# Side-chain requirements of a nanobody against an archaeal adenylate cyclase

The target is a protein annotated as an adenylate cyclase, from Candidatus Parvarchaeum acidiphilum ARMAN-4. The site lies on its strands and adjoining loops, where many charged side chains surround a few hydrophobic ones. The binder is a 116-residue nanobody, numbered sequentially rather than by an antibody scheme.

Target sequence: MKEIETKIIDINEKEVRDKLLKIGAKKAENLFYRRYVFSLTKIKEIDEFVRIRTDGKKTTITYKYRKGNGLRNTEEIETEAEDFRKSAKIFEKALKIKPIYQENKVEKWIYKNVEIDIIYGP

Starting nanobody: QVQLVESGGGLVQPRGSLRLSCAASGFTFSTKIMSWYRQAPGKEREMVSTISRDGSITNYSDSVKGRFTISRDNAKNTVYLHMNSLKPEDTAVYYCNALPSKDIPWGQGTQVTVSS

In silico complex, binder last:
């Protein structure tokens, strides 16, 4: 299964939040993500990885393949898992790859039925 | 299989109160932001209130702030709207949904009528 997504990076989160407040948007949710990322292929235009991620309520295992900077050359396969740390350990042993560990916070905002995410960190 | 069922509406006098319920099934309720909407005759459906997954963040439109209270019970897969100090302009069909709502069909709603 492929998923199409677009990211906006290198933004000033405080500036964006201030603009959201000014137009009347409202914060709807705070999320804290933790993840292990196993890089499979990372060359020039190709980024392929397995990610184990949790928000504290749900853990997912995601395979992702991206080629280029556009949305149409991506593939994503995702399922849920019961245990964040055990899932990551299984992939570490199976793939013989040391994962990178990352955390980030996300604020979800709503403006006129539009969801807007402010992402803090990688 | 995904279903939202609103209930608790009715006819009420001005300054009266009602408690609306929305029972959810067919998706993992506790992982979704939930919302209440309303639609008056001849108007677009408008968002009234939202509640975060654990209930710690709530939002209200300016027209209902201070009068309505949203809550949820994740064990019962239910979101509520407690409506106090009701006004004739609150007359509408009330709907719940999850955010984003594109994958979750709207329920039939529940009619709230505040007599003038």

In the starting design, binder I33, R53, I57, N59 and Y60 meet the target strand from K26 to E29, with R53 forming salt bridges to target E29 and D55. Binder M47 and L99 rest on target I110.

All structures are models, and the binding effects estimated from them have not been tested by experiment. Each step makes substitutions in the baseline, the best design up to that point.

## Step 1. S52T

S52T in CDR2 reduces predicted binding. The serine only grazes target A28 and E29, and the threonine variant has no reliable pose. There may be too little room for an added methyl group, although such faint contacts do not establish this.

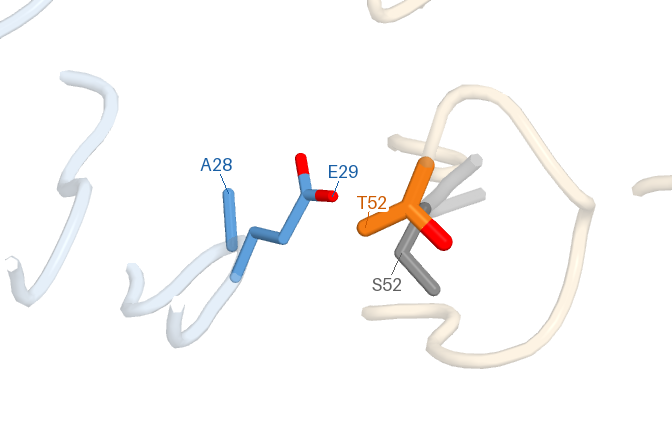
S52T near target A28 and E29, with the old side chain gray, the new one orange and target residues blue. In every panel, a dashed line is a polar contact in that particular model; the text follows the consensus of the predictions, so the two can differ.

## Step 2. I33K, R53K and P100V

Together, I33K, R53K and P100V greatly reduce predicted binding, and the variant cannot be placed with confidence. In the baseline, binder I33 and R53 both lie against target E29, while P100 brushes target E115. Lysine keeps arginine's charge but lacks its broad hydrogen-bonding group, which may matter for bridging two carboxylates. The three effects cannot be separated.

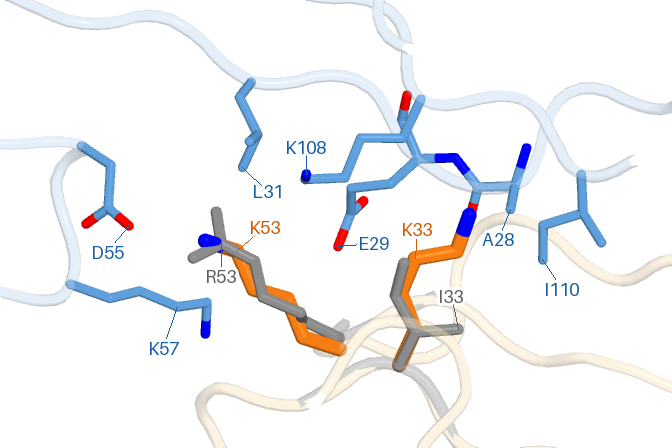
R53K and I33K laid onto the earlier pose, near target E29, D55 and K108.

## Step 3. L99H

Predicted binding is improved by L99H in CDR3, which becomes the baseline. Histidine keeps the leucine's packing on target I110 and adds packing and a hydrogen bond to target E115. A ring that is also polar plausibly suits this boundary between hydrophobic and acidic surface. Binder I33 now reaches target K108, and binder Y37 and S101 gain hydrogen bonds, although Y60 loses its bond to target K26.

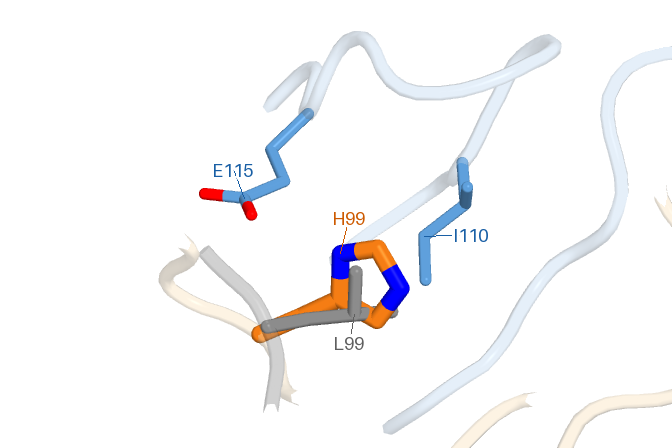
L99H beside target I110 and E115.

## Step 4. P100S

With P100S in CDR3, predicted binding is reduced. The proline skims target E115, whereas serine lies loosely near target M1, K2 and E3. The hydrogen bonds from binder Y37 to the target K112 backbone and from the binder S101 backbone to target E115 disappear, suggesting that proline holds the loop in a useful shape in this pose.

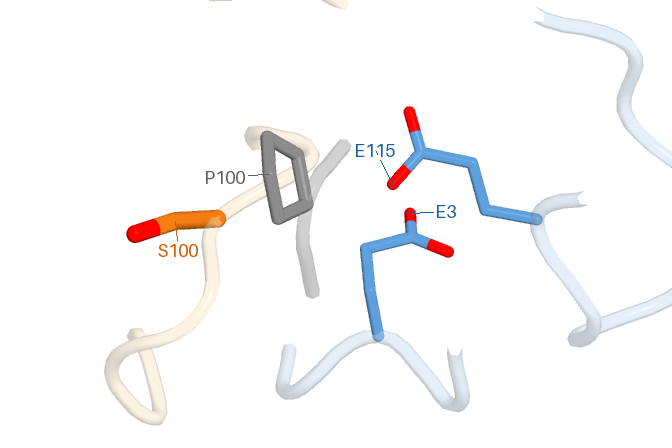
P100S with target E3 and E115.

## Step 5. P100R

P100R sharply reduces predicted binding and leaves no dependable pose. Arginine might seem a good partner for nearby target E115, but it is much bulkier than proline and frees the backbone. The proline's marginal contact does not explain so large a loss.

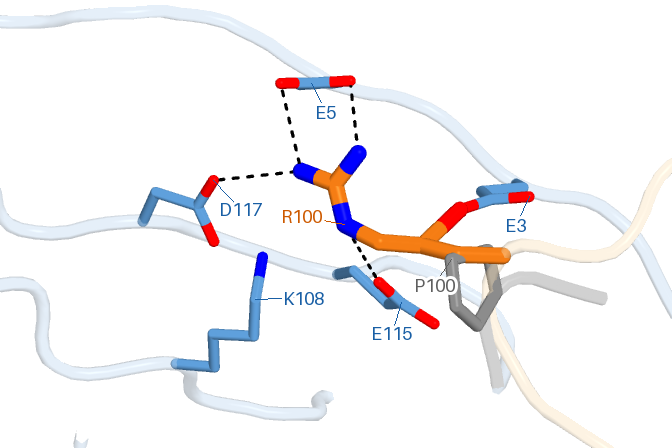
P100R among target E3, E5, K108, E115 and D117.

## Step 6. I33E, P100K and S101N

The combination I33E, P100K and S101N greatly reduces predicted binding, with no trustworthy pose. Binder I33 had packed on target A28, E29 and K108, so glutamate could bring like charges together at E29. The changes next to the backbone hydrogen bond from binder S101 to target E115 may also contribute.

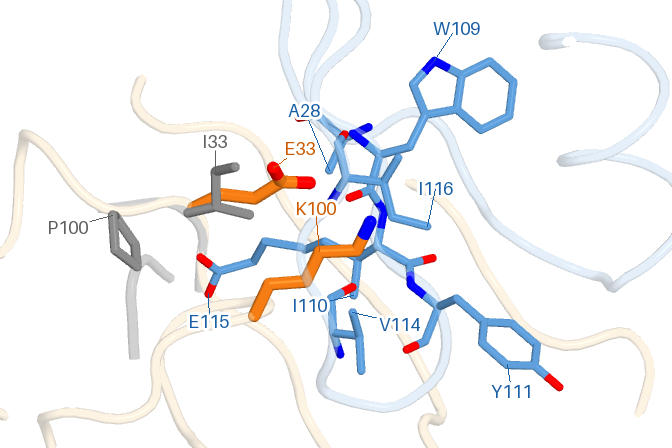
I33E and P100K laid onto the earlier pose, near target A28, I110 and E115.

## Step 7. N59R

Predicted binding is strongly reduced by N59R in CDR2. Asparagine lies against target K26 and hydrogen-bonds to the backbone of target K27, whereas the arginine variant has no well-defined pose. A short neutral amide probably fits beside these lysines better than a long positive side chain.

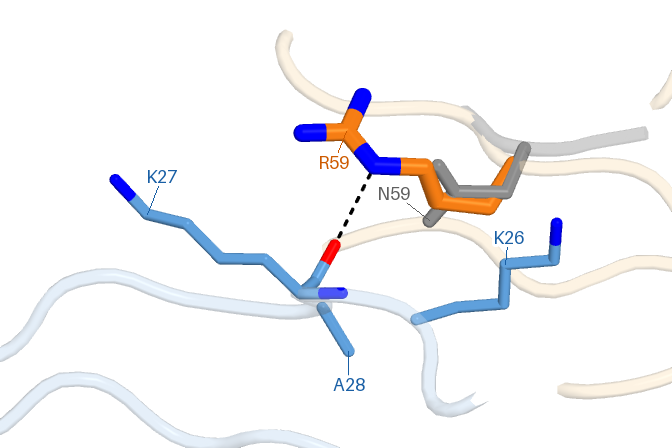
N59R beside target K26, K27 and A28.

## Step 8. S52A

S52A leaves predicted binding essentially unchanged, and the baseline keeps serine. Alanine touches target A28 and E29 just as lightly, although binder D54 now sits near the like charge of E29. The hydroxyl appears dispensable; set against the threonine result, this suggests that small size is what matters.

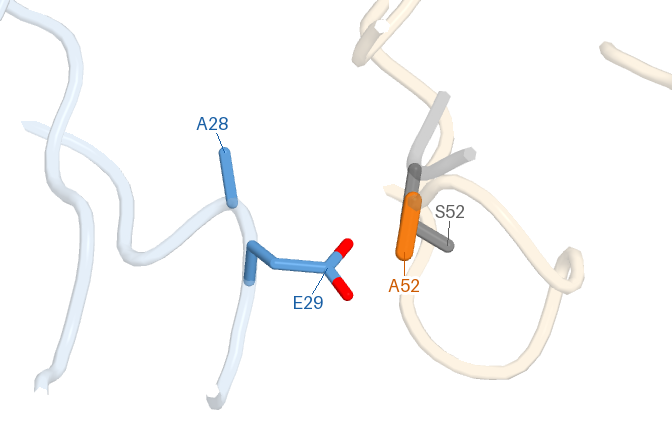
S52A near target A28 and E29.

## Step 9. T28I, D54Y and K102N

T28I, D54Y and K102N together improve predicted binding, and all are carried forward. None of the original residues had a stable target contact. In a shifted pose, binder I28 in CDR1 packs along target E78, T79 and E80. Binder Y54 in CDR2 hydrogen-bonds to target D55 and packs against it and target K57 and K58, while N102 remains free of lasting contacts.

Binder R53 trades its packing on target K57 for target L31 and a hydrogen bond to target Y33, and binder S52 settles against target E29. Binder H99 and S101 lose their hydrogen bonds to target E115. The added packing plausibly outweighs these losses, but no substitution can take the credit alone.

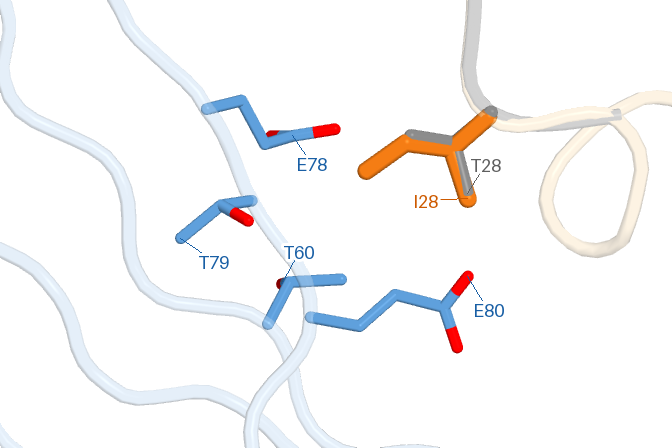
T28I near target T60, E78, T79 and E80, with the old binder laid onto the new pose.

## Step 10. T31D, T50V and P100L

Predicted binding is greatly reduced by T31D, T50V and P100L. All three original residues touch the target only lightly. Binder D31 gains a salt bridge to target K58, V50 packs on target A28, and L100 skims target M1. However, binder I28 leaves target E78, T79 and E80, a loss that the new contacts apparently cannot repay.

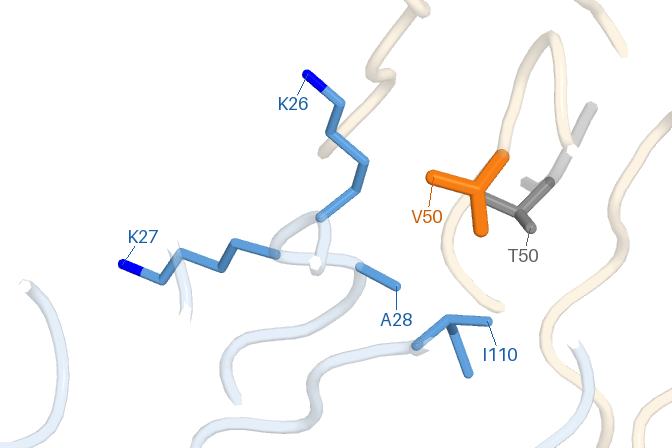
T50V near target K26, K27, A28 and I110.

## Step 11. S30Y, N59Y and N102S

S30Y, N59Y and N102S cause a large reduction in predicted binding, and the pose moves. Binder Y30 keeps the serine's contact with target K58 and adds target E80, while the S102 backbone bonds to target E3. Binder Y59 abandons target K26 and K27 for target Y111 and K112, and binder I33 leaves target A28, E29 and K108. Losing the grip on the K26–E29 strand is a likely cause.

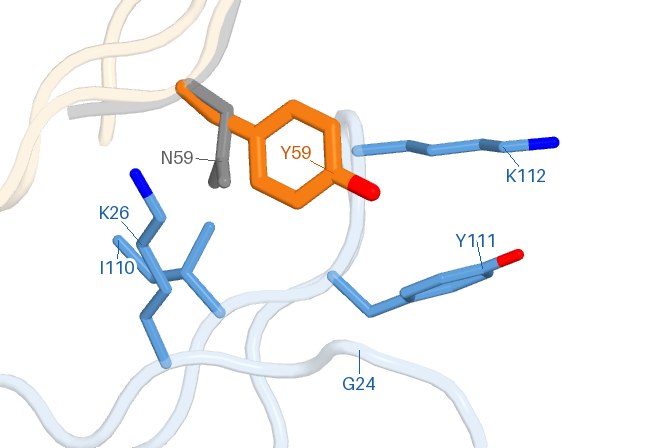
N59Y near target K26, Y111 and K112, with the old binder laid onto the new pose.

## Step 12. R53N, I57W and N102M

With R53N, I57W and N102M, predicted binding is much reduced and the pose is uncertain. Asparagine cannot reproduce the salt bridges from binder R53 to target E29 and D55, and tryptophan may crowd target A28 and E29, where binder I57 rested. N102 had no persistent contact to lose. Either CDR2 change could be responsible.

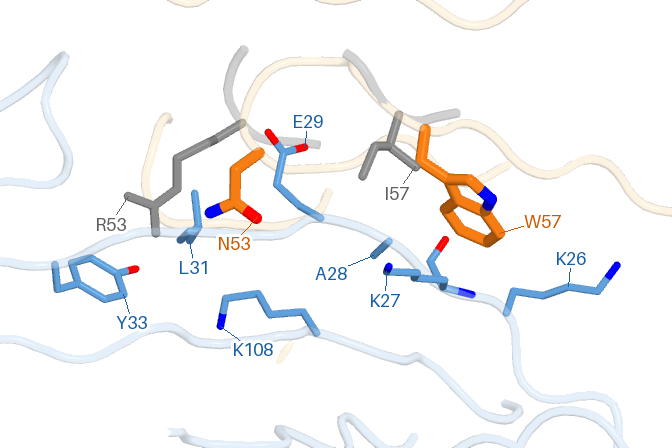
R53N and I57W near target A28, E29, L31 and Y33.

## Step 13. S52V, H99L and P100G

The set S52V, H99L and P100G strongly reduces predicted binding and yields no reliable pose. Valine puts a branched side chain where binder S52 meets target E29, leucine replaces the histidine on target I110, and glycine loosens CDR3 near target E115. The first two echo earlier single substitutions, but their shares here are unknown.

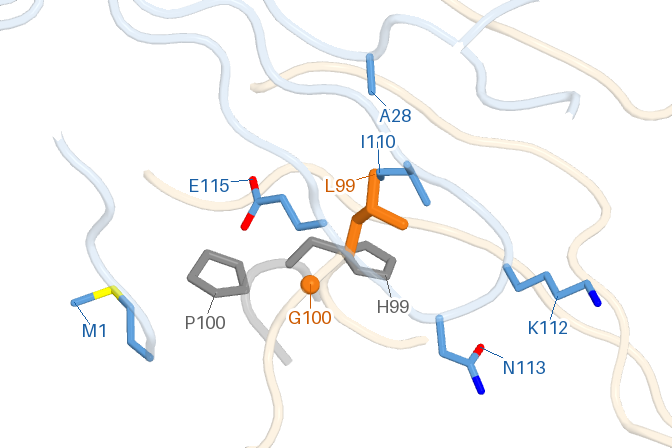
H99L and P100G laid onto the earlier pose, near target M1, I110 and E115.

## Step 14. I57V

I57V in CDR2 reduces predicted binding. Isoleucine covers target A28 and E29, whereas valine covers target K26 and A28 in a shifted pose. Binder I33 also loses target A28, E29 and K108, despite new contacts around target K112 and N113. The missing carbon seems to help keep the binder aligned along the strand.

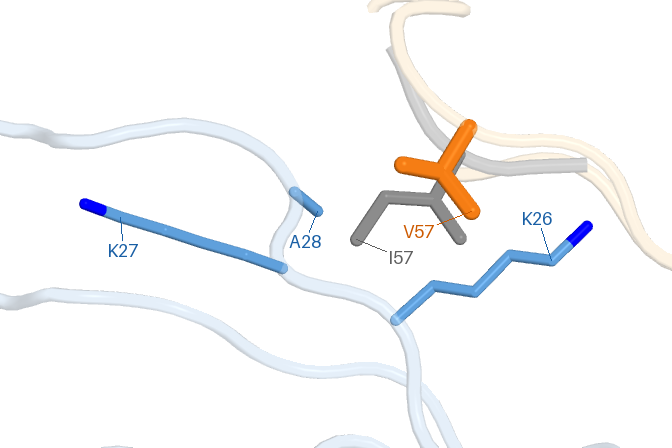
I57V beside target K26, K27 and A28, with the old binder laid onto the new pose.

## Step 15. I33D, S52L and P100L

Predicted binding is sharply reduced by I33D, S52L and P100L, and no pose is convincing. Aspartate replaces the packing of binder I33 on target A28, E29, K108 and I110 with a charge that may repel E29. Leucine could also overfill position 52 or disturb CDR3 at position 100, so the cause is unresolved.

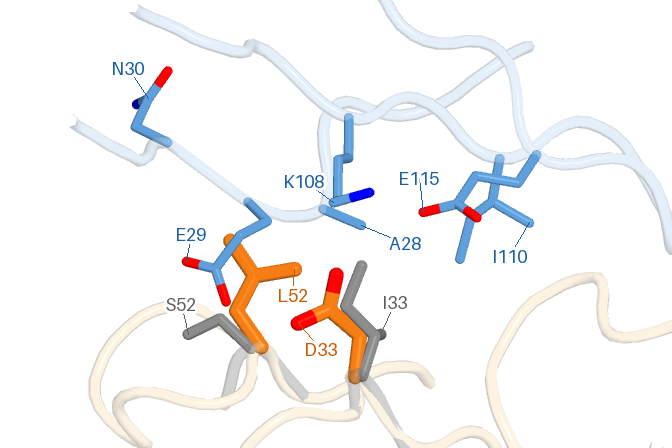
I33D and S52L laid onto the earlier pose, near target A28, E29, K108 and I110.

## Step 16. H99G

H99G greatly reduces predicted binding. Histidine packs on target I110, but glycine only brushes target M1. Binder I33 and M47 also lose I110, although binder T50 reaches it and Y37 and N97 engage M1. Even without its hydrogen bond to target E115, histidine appears to support the cluster around I110.

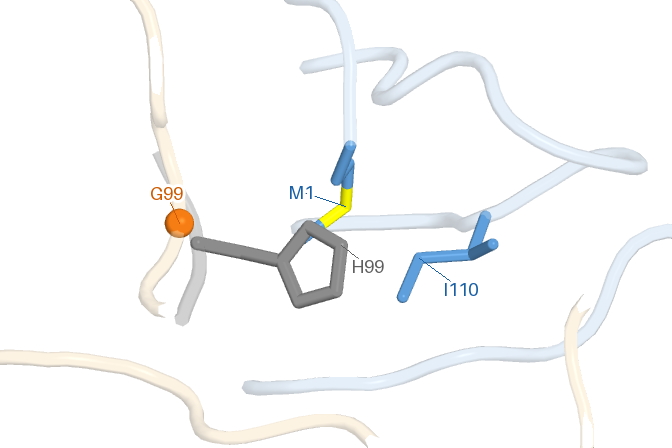
H99G with target M1 and I110.

## Step 17. I28Y, R53Y and P100V

For I28Y, R53Y and P100V, predicted binding is heavily reduced and the variant cannot be positioned reliably. Tyrosine cannot form the salt bridges of binder R53 to target E29 and D55, a plausible cause. The substitutions at I28, which packed on target E78 to E80, and at P100, which grazed target E115, may add to the loss.

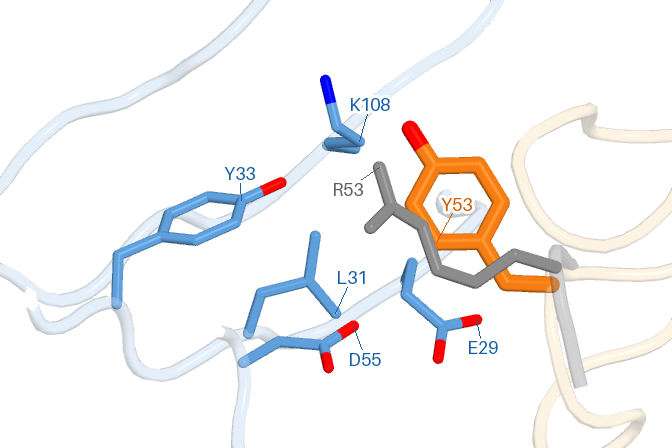
R53Y among target E29, L31, Y33, D55 and K108.

## Step 18. P100S

On the present baseline, P100S improves predicted binding and is retained. In place of proline's faint contact with target E115, serine forms a backbone-to-backbone hydrogen bond with target E3; unlike proline, it has a backbone NH available. Binder Y37 and N97 pack on target M1, and N97 bonds to its backbone.

The same substitution was unfavorable in step 4. The pose has since shifted, and the bond from binder S101 to target E115 is already gone, so releasing the loop may now cost less.

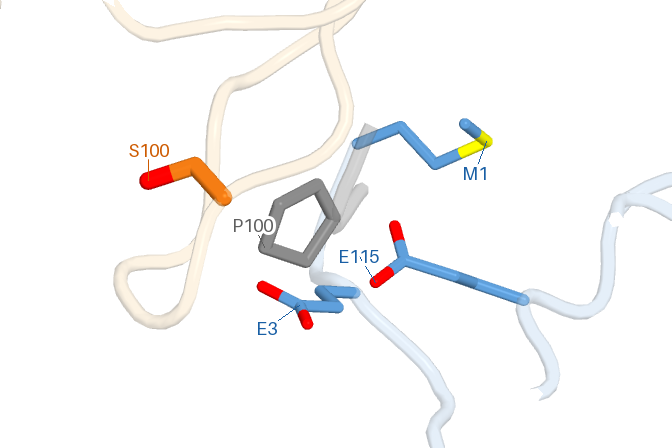
P100S near target M1, E3 and E115.

## Step 19. H99G

Made alongside S100, H99G again greatly reduces predicted binding. Histidine now packs on both target M1 and I110, whereas glycine scarcely reaches target N113. The pose shifts and binder I33 loses target A28, E29 and K108, supporting the inference that the side chain at 99 steadies the wider interface.

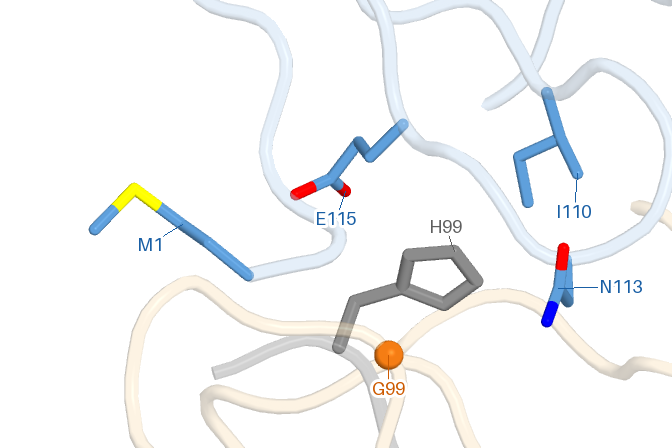
H99G near target M1, I110, N113 and E115.

## The resulting design and what the target favors

The best design is that of step 18, carrying T28I, D54Y, L99H, P100S and K102N. Its predicted binding is greatly improved over the start, and its interface is modeled with confidence.

Final nanobody: QVQLVESGGGLVQPRGSLRLSCAASGFIFSTKIMSWYRQAPGKEREMVSTISRYGSITNYSDSVKGRFTISRDNAKNTVYLHMNSLKPEDTAVYYCNAHSSNDIPWGQGTQVTVSS

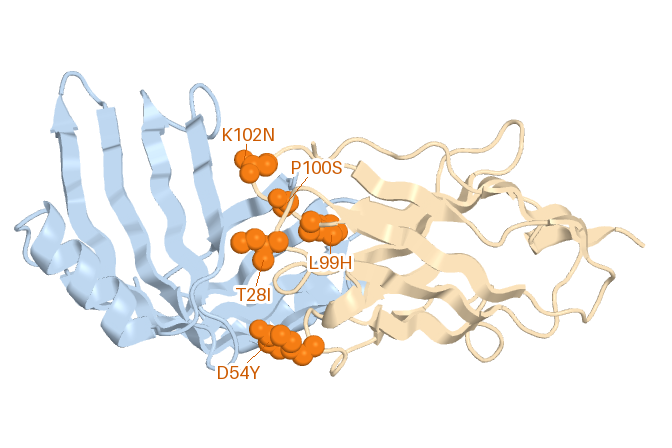
The final complex, with the target pale blue, the binder pale orange and side chains that differ from the start as orange spheres.

The predictions favor a binder that holds the target's K26–E29 strand with isoleucine at 33 and 57, a short neutral amide at 59 and a small residue at 52. Arginine at 53 bridges target E29 and D55, although positions 33 and 53 were changed only in combinations. Isoleucine at 28 and tyrosine at 54, introduced together with N102, extend the packing to target E78–E80 and to target D55, K57 and K58.

In CDR3, the models favor histidine at 99 against target I110 and M1. In the final pose they also favor serine at 100, whose backbone, like that of binder I104, pairs with the target's N-terminal segment.

They disfavor glycine at 99, arginine at 59 or 100, branching at 52 and shortening I57, and every combination placing a charge at 33 or replacing R53 fares poorly. On this charged surface, new salt bridges or aromatic contacts are not predicted to pay when they come at the expense of established packing.